User: Here are the two sequences, each numbered straight along the chain as shown.
Target, the lipocalin-like domain-containing protein from Polynucleobacter: MLGTWTGMSNSAVSGAGHFHPTEAGKEKAVRFRSVEYVMVIDKEEGRNFVGSIGATNNKHSTDAKRKEVLMGAYAKDMKSGVMVNETGSFTFKLADSKNLEVCYTQVSASPKVASCFEMTKK
Starting binder, a nanobody: QVQLVESGGGLVQAGDSLTLSCAASGRDVDFFEFGWFRQHPGKEREFVASIGMEDGSTYYADSVKGRFTISRDDVKNMVYLQMNSLKPEDTAVYYCAAKDAYYGIGYGGNKEYWGQGTQVTVSS

This is the structural model for those sequences.
């Protein structure tokens, strides 16, 4: 998993509404969103690894924003496993050395997020 | 964190135009929704205008629709309120506001930030 991974999310999200009350009612229920993420895994030790994940704003910069620390562990097969950040958890599966499938859940924080998507290694 | 600093307020006459500016600084402000609110003497803050993060959608209070225009410059991290055809009723302290509109992996979507306000006075 060492290296830099990028991918576009496909998410169902809920959270705080807009400033305007009528939009807040509609927007708070559930929204469907895609966000570009950059994941960097910078250390592996046995079955454990650490890194970060952040979002990019496609309008202005490829620099990752909203970076959170990731901690991860492989299953025994060394091809699948789990990761956690401060707000939720991932399951992952390596399709090959450059293609990663992830599913993310965030339930105790705002926003609530359910997302499954693919990432590719740079 | 995010800081908002308004400028451009002042004394003008009815029928004049005025542009308010809000400088936004801090982490990841390009994921924020921005708005303008105003507070008349002795009253609560009221909504004036907002501009969204995703598609730049705008919304206006009925009392300013057609006269005021909100815009944003995400390169300079500036938010503007163009106020045309000003009326004495528009006299208020105007506040820039920001709301985290990031809805994704990690914290977001609930935190609000407010500027200190800029006075606009419209004389007849």
């Amino acid at each position: 998993m060492l290296g830099t991974w990028t991918g576009m999310s496909n998410s169902a999200v809920s959270g705080a509404g807009h400033f305007h009350p009528t939009e807040a009612g509609k927007e708070k229920a559930v929204r469907f969103r895609s966000v570009e993420y950059v994941m960097v895994i910078d250390k592996e030790e046995g079955r454990n690894f650490v890194g970060s994940i952040g979002a990019t704003n496609n309008k202005h910069s490829t620099d990752a924003k909203r970076k959170e620390v990731l901690m991860g562990a492989y299953a025994k097969d060394m091809k699948s496993g789990v990761m956690v950040n401060e707000t939720g958890s991932f399951t992952f599966k390596l399709a090959d050395s450059k293609n990663l499938e992830v599913c993310y859940t965030q339930v105790s924080a705002s926003p609530k997020v359910a997302s499954c998507f693919e990432m590719t290694k740079k | 964190q995010v800081q908002l600093v308004e400028s451009g307020g002042g004394l003008v006459q009815a029928g004049d135009s005025l542009t308010l500016s809000c400088a936004a600084s801090g982490r990841d402000v390009d994921f924020f929704e921005f708005g303008w609110f105003r507070q008349h003497p002795g009253k609560e803050r009221e909504f004036v205008a907002s501009i969204g993060m995703e598609d730049g959608s705008t919304y206006y209070a009925d009392s300013v629709k057609g006269r005021f225009t909100i815009s944003r410059d995400d390169v300079k991290n500036m938010v503007y309120l163009q106020m045309n055809s000003l009326k004495p009723e528009d006299t208020a302290v105007y506040y820039c506001a920001a709301k985290d509109a990031y809805y994704g992996i990690g914290y977001g979507g609930n935190k609000e930030y407010w500027g200190q306000g800029t006075q606009v006075t419209v004389s007849s």
Where does the binder sit?

Model: It covers target strands carrying R31, R33, V35, Y37, I53, A55 and Y104, plus loops around F19, N57, K65 and S110. The site mixes basic residues with greasy and aromatic ones. Binder CDR3 crosses the strands: Y102 hydrogen-bonds to target Y37, Y103 packs on V13, A16 and R33, and I105 sits among Y37, I53, F90 and Y104. CDR1 faces N57, K65 and R66, while framework residues F37 and F47 lie against F19. All of this, structures and verdicts on binding alike, is computed; nobody has measured it.

User: Start in CDR3. Does changing Y102F and Y107W together improve affinity for the target?

Model: No, predicted affinity is steady, so the starting design remains the incumbent. Y102 hydrogen-bonds to target Y37 and packs on A55 and R66. F102 loses that hydrogen bond but keeps the packing and adds contact with Y37. W107 still packs on target T87 and gains E68. The binder's D28 loses its salt bridge with R66. Perhaps the added packing offsets the lost polar contacts.

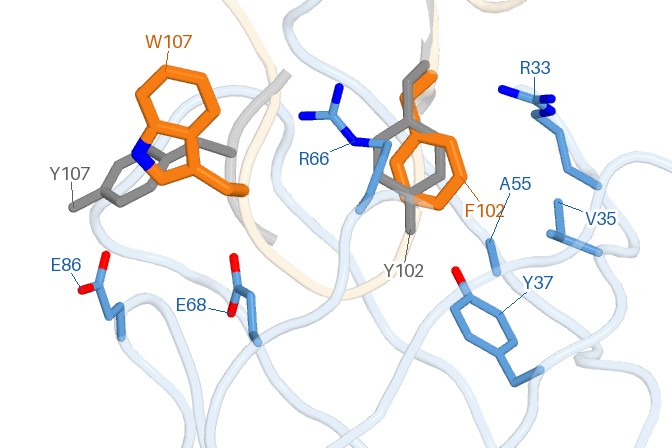
Close-up of Y102F and Y107W, with the old side chains gray, the new ones orange and target residues, including Y37, R66 and E68, in blue. These views use one predicted model apiece and draw its polar contacts as dashes; the discussion ignores those that don't recur across predictions.

User: Is F34V with E112D a gain or a loss for binding? One is in CDR1, the other in CDR3.

Model: Seemingly neither; the model calls it a wash, and the incumbent stays. F34 and E112 both only graze target F19. V34 loses even that touch, and D112 keeps its slight one. Both changes trim a side chain while preserving its character, greasy or acidic, at positions with little contact to lose.

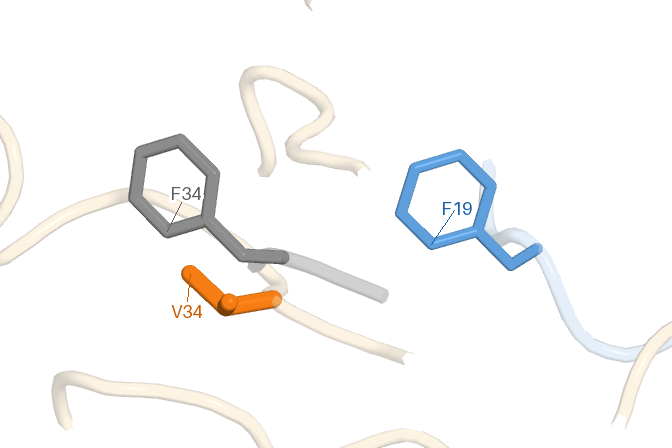
Close-up of F34V beside target F19.

User: What happens to binding if we go with Y102F alone?

Model: Nothing much; it is predicted to be roughly unchanged, and the incumbent stands. F102 gives up the hydrogen bond to target Y37, keeps A55 and R66, and reaches V35. D28 again loses its salt bridge with R66, while F31 now packs on that arginine. The likely reading is that a greasy ring suits this patch about as well as tyrosine does.

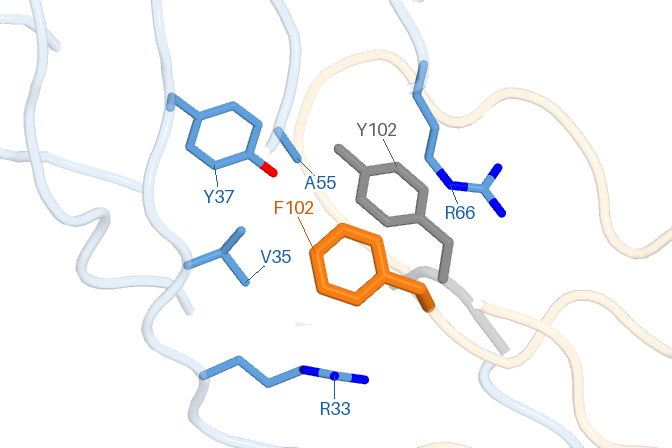
Close-up of Y102F with target residues V35, Y37, A55 and R66.

User: Does pairing G52L, in CDR2, with Y102F make a better or a worse binder?

Model: A better binder, by prediction, and this design becomes the incumbent. G52 has no steady contact with the target; L52 packs on H18. F102 covers V35, Y37, A55 and R66. Since Y102F alone made no difference, the leucine probably matters here, perhaps by adding greasy surface where glycine has no side chain, though the two may also work together.

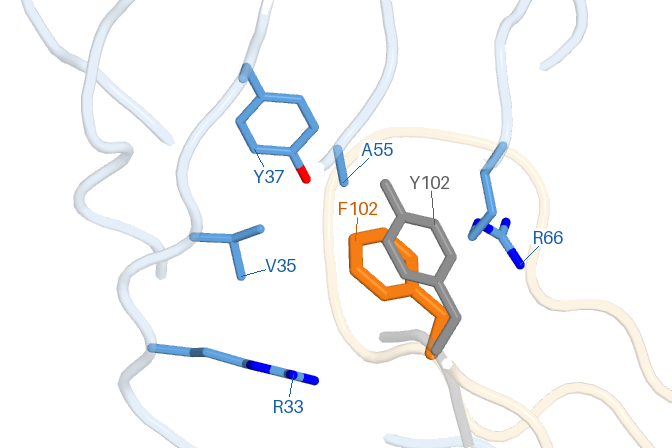
Close-up of Y102F with target residues V35, Y37, A55 and R66.

User: Does Y107W with G108N, near the end of CDR3, improve affinity?

Model: No, affinity is predicted to hold steady, and the incumbent is kept. In the incumbent, Y107 makes backbone hydrogen bonds to target R66 and E68 and packs on T87. W107 swaps these for one backbone hydrogen bond to Q106. N108 only brushes S110, whereas G108 also grazed R66 and P111. The contacts look thinner, and they don't explain why the prediction fails to fall.

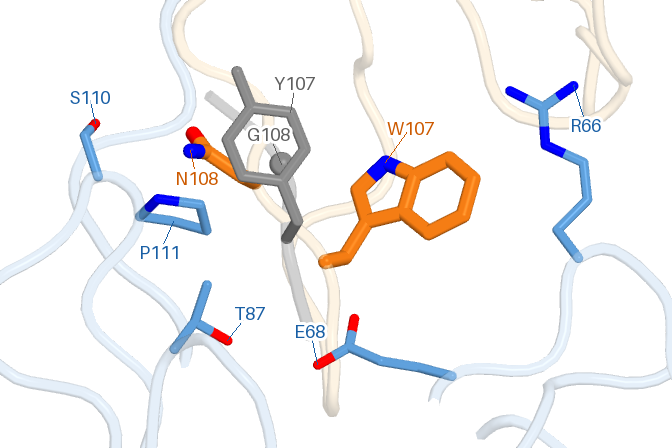
Close-up of Y107W and G108N with target residues R66, E68, T87 and S110.

User: Is K99R, also in CDR3, a gain or a loss?

Model: Seemingly neither in the predictions, so the incumbent stays. K99 packs on target F19. R99 does too, adds G17, and its side chain hydrogen-bonds to the backbone of G17. Both side chains are long and positively charged, which may be why the swap changes so little.

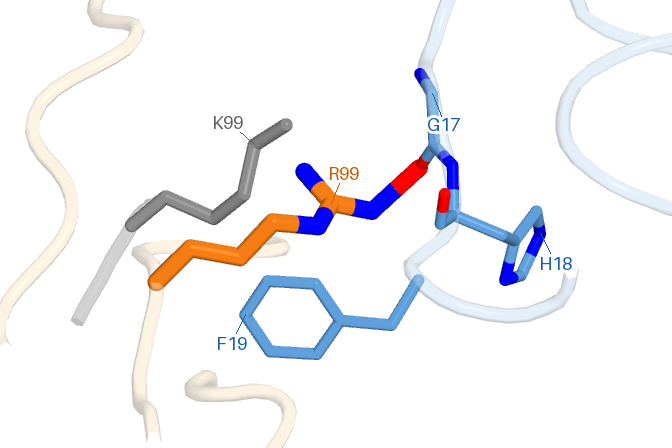
Close-up of K99R with target residues G17, H18 and F19.

User: What happens to binding with G104L and E112D?

Model: Binding is predicted to get weaker, and the incumbent holds. G104 sits lightly against target V13, Y37, Q106, P111 and V113, while E112 packs on F19. With both changes, the model no longer places either residue reliably. One inference is that leucine is too bulky for a spot where glycine fits closely. E112D came through an earlier pairing without cost, which points towards G104L, but nothing here separates the two.

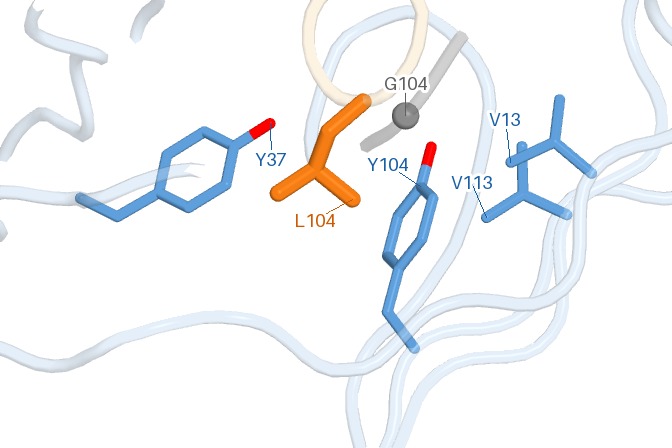
Close-up of G104L with target residues V13, Y37, Y104 and V113.

User: F34I and A97L both sit near target F19. Do they make a better or a worse binder?

Model: A better one, the model suggests, and the pair joins the incumbent. I34 touches F19 as lightly as F34 did. L97 packs on F19, as A97 did, but with a larger greasy side chain, which plausibly suits an aromatic partner. Nearby, S50 now packs on F19 too, and E33 trades its hydrogen bond to H18 for one to the backbone of H20. L52 loses its packing on H18. The pair is untested apart, so neither change can claim the gain.

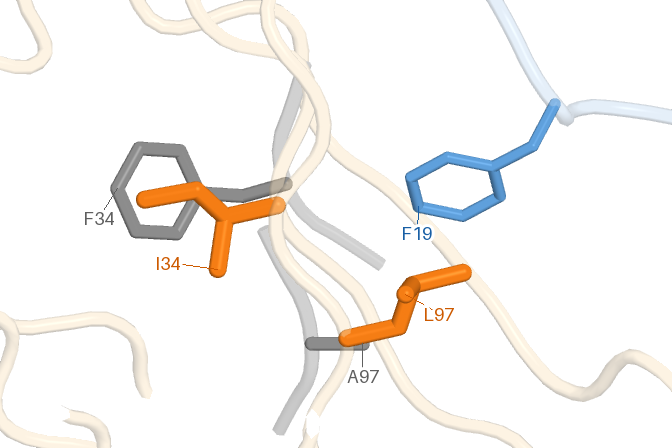
Close-up of F34I and A97L around target F19.

User: Does F31W, in CDR1, with D100N, in CDR3, improve affinity?

Model: No, affinity is predicted to drop, and the incumbent stays. F31 packs on target A55, N57 and R66; W31 keeps only N57. D100 holds a salt bridge with R66, while N100 merely grazes G17. Asparagine has no charge to offer an arginine, so losing that pairing is a reasonable suspect, but the shrunken contact at 31 may contribute as well.

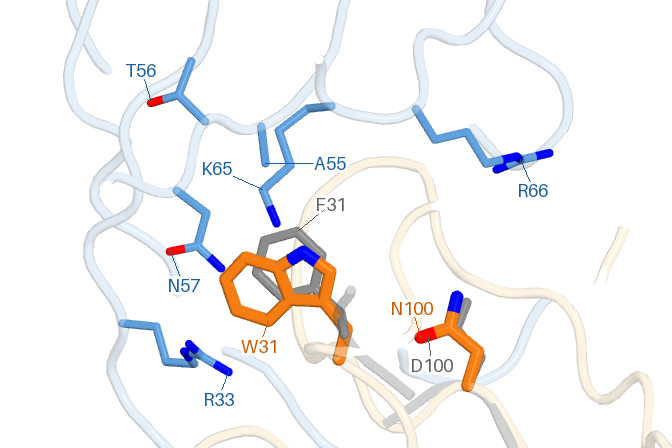
Close-up of F31W and D100N with target residues A55, N57, K65 and R66.

User: Now that L97 and I34 are in place, is K99R a gain or a loss?

Model: Seemingly a loss this time, according to the model, so K99 stays in the incumbent. K99 packs on target G17 and F19; R99 keeps only F19. Nearby, E33 gives up its contacts with H20 and returns to a hydrogen bond with H18. The same change was neutral before, so its effect seems to depend on the surroundings, perhaps because the bulkier arginine fits less easily beside the new side chains.

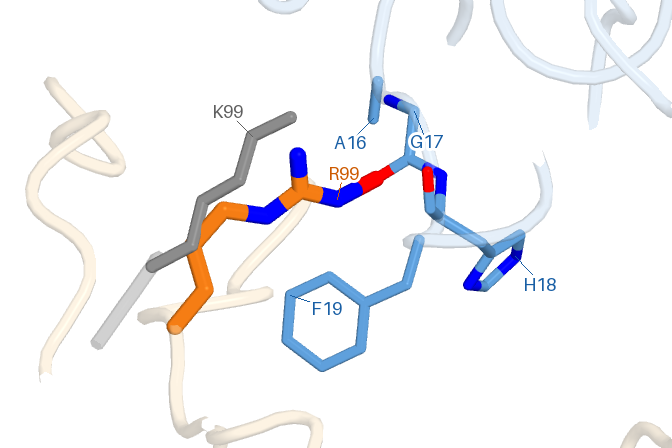
Close-up of K99R with target residues G17, H18 and F19.

User: What happens to binding with D28W and G35Y, both in CDR1?

Model: It gets much weaker, by a large predicted margin, and the incumbent is untouched. D28 packs on target K65, and G35 barely reaches F19. With both changes in, neither residue has a dependable position in the model. Two large aromatic rings replace a small acid and a glycine, so crowding is a fair guess, but the pair can't say which change does the harm.

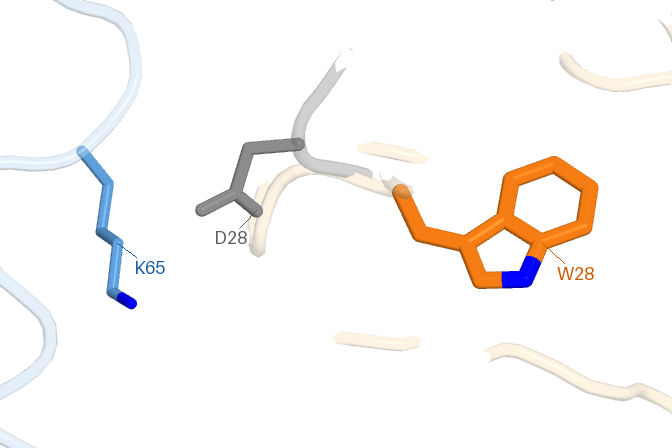
Close-up of D28W beside target K65, with the variant laid onto the earlier design's pose.

User: Back to position 102. Does F102W make a better or a worse binder?

Model: A better binder, the prediction says, and W102 enters the incumbent. F102 and W102 pack on the same target residues: V35, Y37, A55 and R66. Tryptophan's larger aromatic surface may simply fill that patch more fully. Around it, L52 packs on H18 again and I105 regains I53, though F31 loses A55 and R66. This change was made alone, so the gain belongs to it.

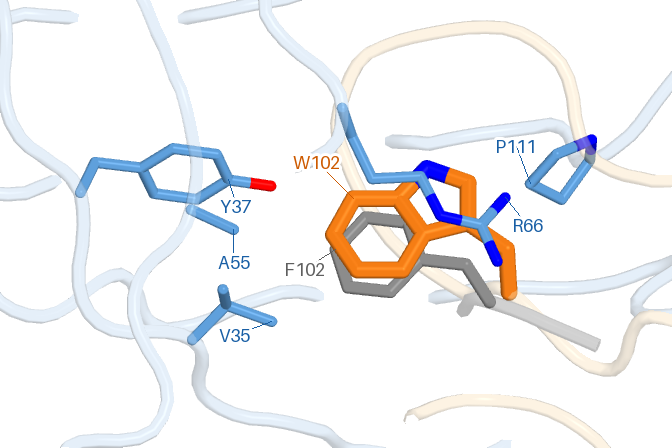
Close-up of F102W with target residues V35, Y37, A55 and R66.

User: Does K99R combined with Y107W improve affinity?

Model: No, affinity is predicted to drop, and the incumbent stays. R99 packs on target G17 and F19 just as K99 did, and W107 packs on T87 and A109 just as Y107 did. E54 even gains a salt bridge with R33. The contacts therefore don't account for the loss.

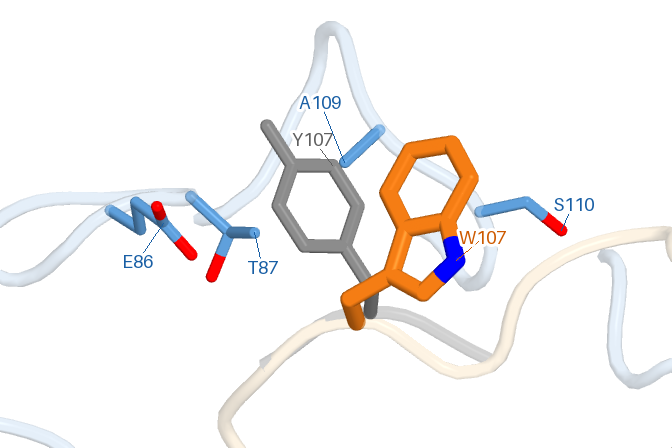
Close-up of Y107W with target residues E86, T87, A109 and S110.

User: Is D30K, in CDR1, with Y103E, in CDR3, a gain or a loss?

Model: Seemingly a gain, in the model's view, and both changes are carried forward. Y103 packs on target V13, R33 and V35. E103 keeps V13 and R33, adds H18, and forms a salt bridge with R31; an acid among arginines is an understandable fit. D30 had a hydrogen bond to N57 and a salt bridge with K65. K30 keeps a hydrogen bond to N57, through its backbone, but the K65 pairing goes, and D28 loses its own salt bridge there too. How much each change contributes is unclear from this pair.

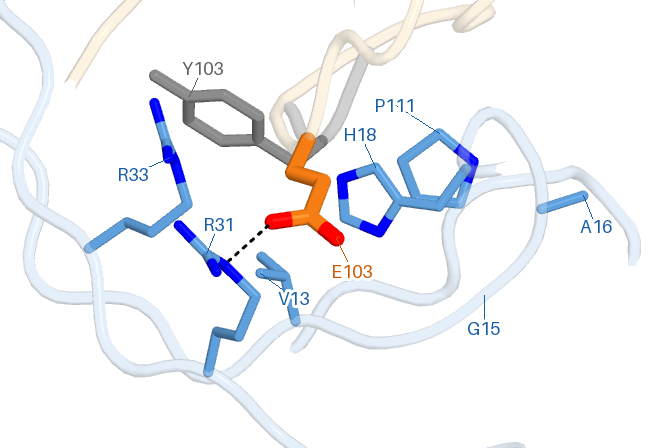
Close-up of Y103E with target residues V13, H18, R31 and R33.

User: What happens to binding if K30D puts the aspartate back while E103 stays?

Model: It improves again, by prediction, and this becomes the incumbent. K30 packs on target N57 and hydrogen-bonds to its backbone; D30 keeps a hydrogen bond to N57. D28 recovers its salt bridge with K65, and L52 its packing on H18. Removing a positive charge near K65 is a plausible reason. It also clarifies the previous pair: with D30 restored, Y103E is the only difference from the design before it, so the glutamate accounts for the combined predicted gain.

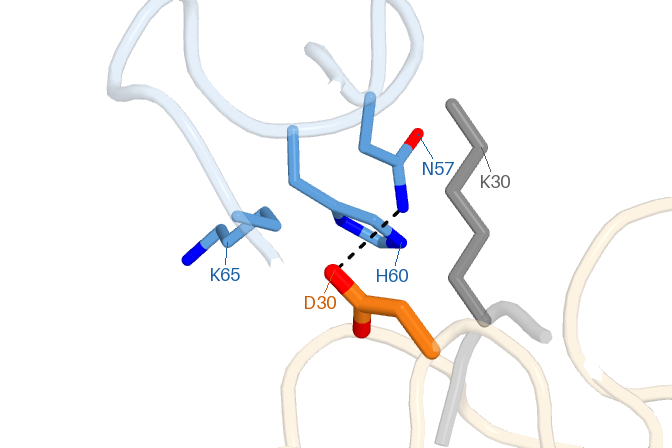
Close-up of K30D with target residues N57, H60 and K65.

User: Which design comes out best overall, then?

Model: This last one. It is predicted to be far better than the start, from which it differs by F34I, G52L, A97L, Y102W and Y103E.
Best design: QVQLVESGGGLVQAGDSLTLSCAASGRDVDFFEIGWFRQHPGKEREFVASILMEDGSTYYADSVKGRFTISRDDVKNMVYLQMNSLKPEDTAVYYCLAKDAWEGIGYGGNKEYWGQGTQVTVSS

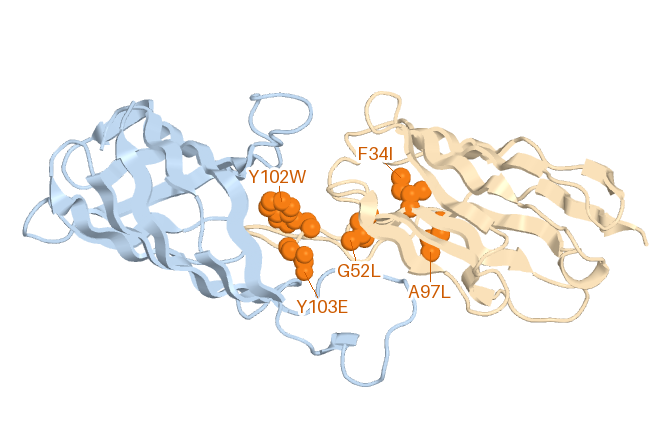
The whole complex, with the target pale blue, the binder pale orange and the side chains that differ from the start shown as orange spheres.

User: What does this target want from a binder?

Model: The predictions favor matching two kinds of surface. Against the basic strands, they favor an acid at 103, where E103 forms salt bridges with target R31 and R33. D100 pairs with R66 and is best left acidic, though its only replacement came alongside F31W. Aspartate at 30 is preferred to lysine, near N57 and K65.

For the greasy patches, 102 wants a broad aromatic: tryptophan beats phenylalanine over V35, Y37, A55 and R66, while phenylalanine merely matches tyrosine. Around F19, leucine at 97 and isoleucine at 34 are favored as a pair, and leucine at 52 probably helps by H18. I105, never varied, packs on Y37, I53, F90 and Y104 and looks worth keeping.

As for what to avoid, K99R ranges from neutral to harmful, and Y107W never helps in any combination tried. Bulk in place of G104 or G35 is risky, though both were tested only in pairs. A substitution's value can also shift with its neighbors, so retest it when the background changes.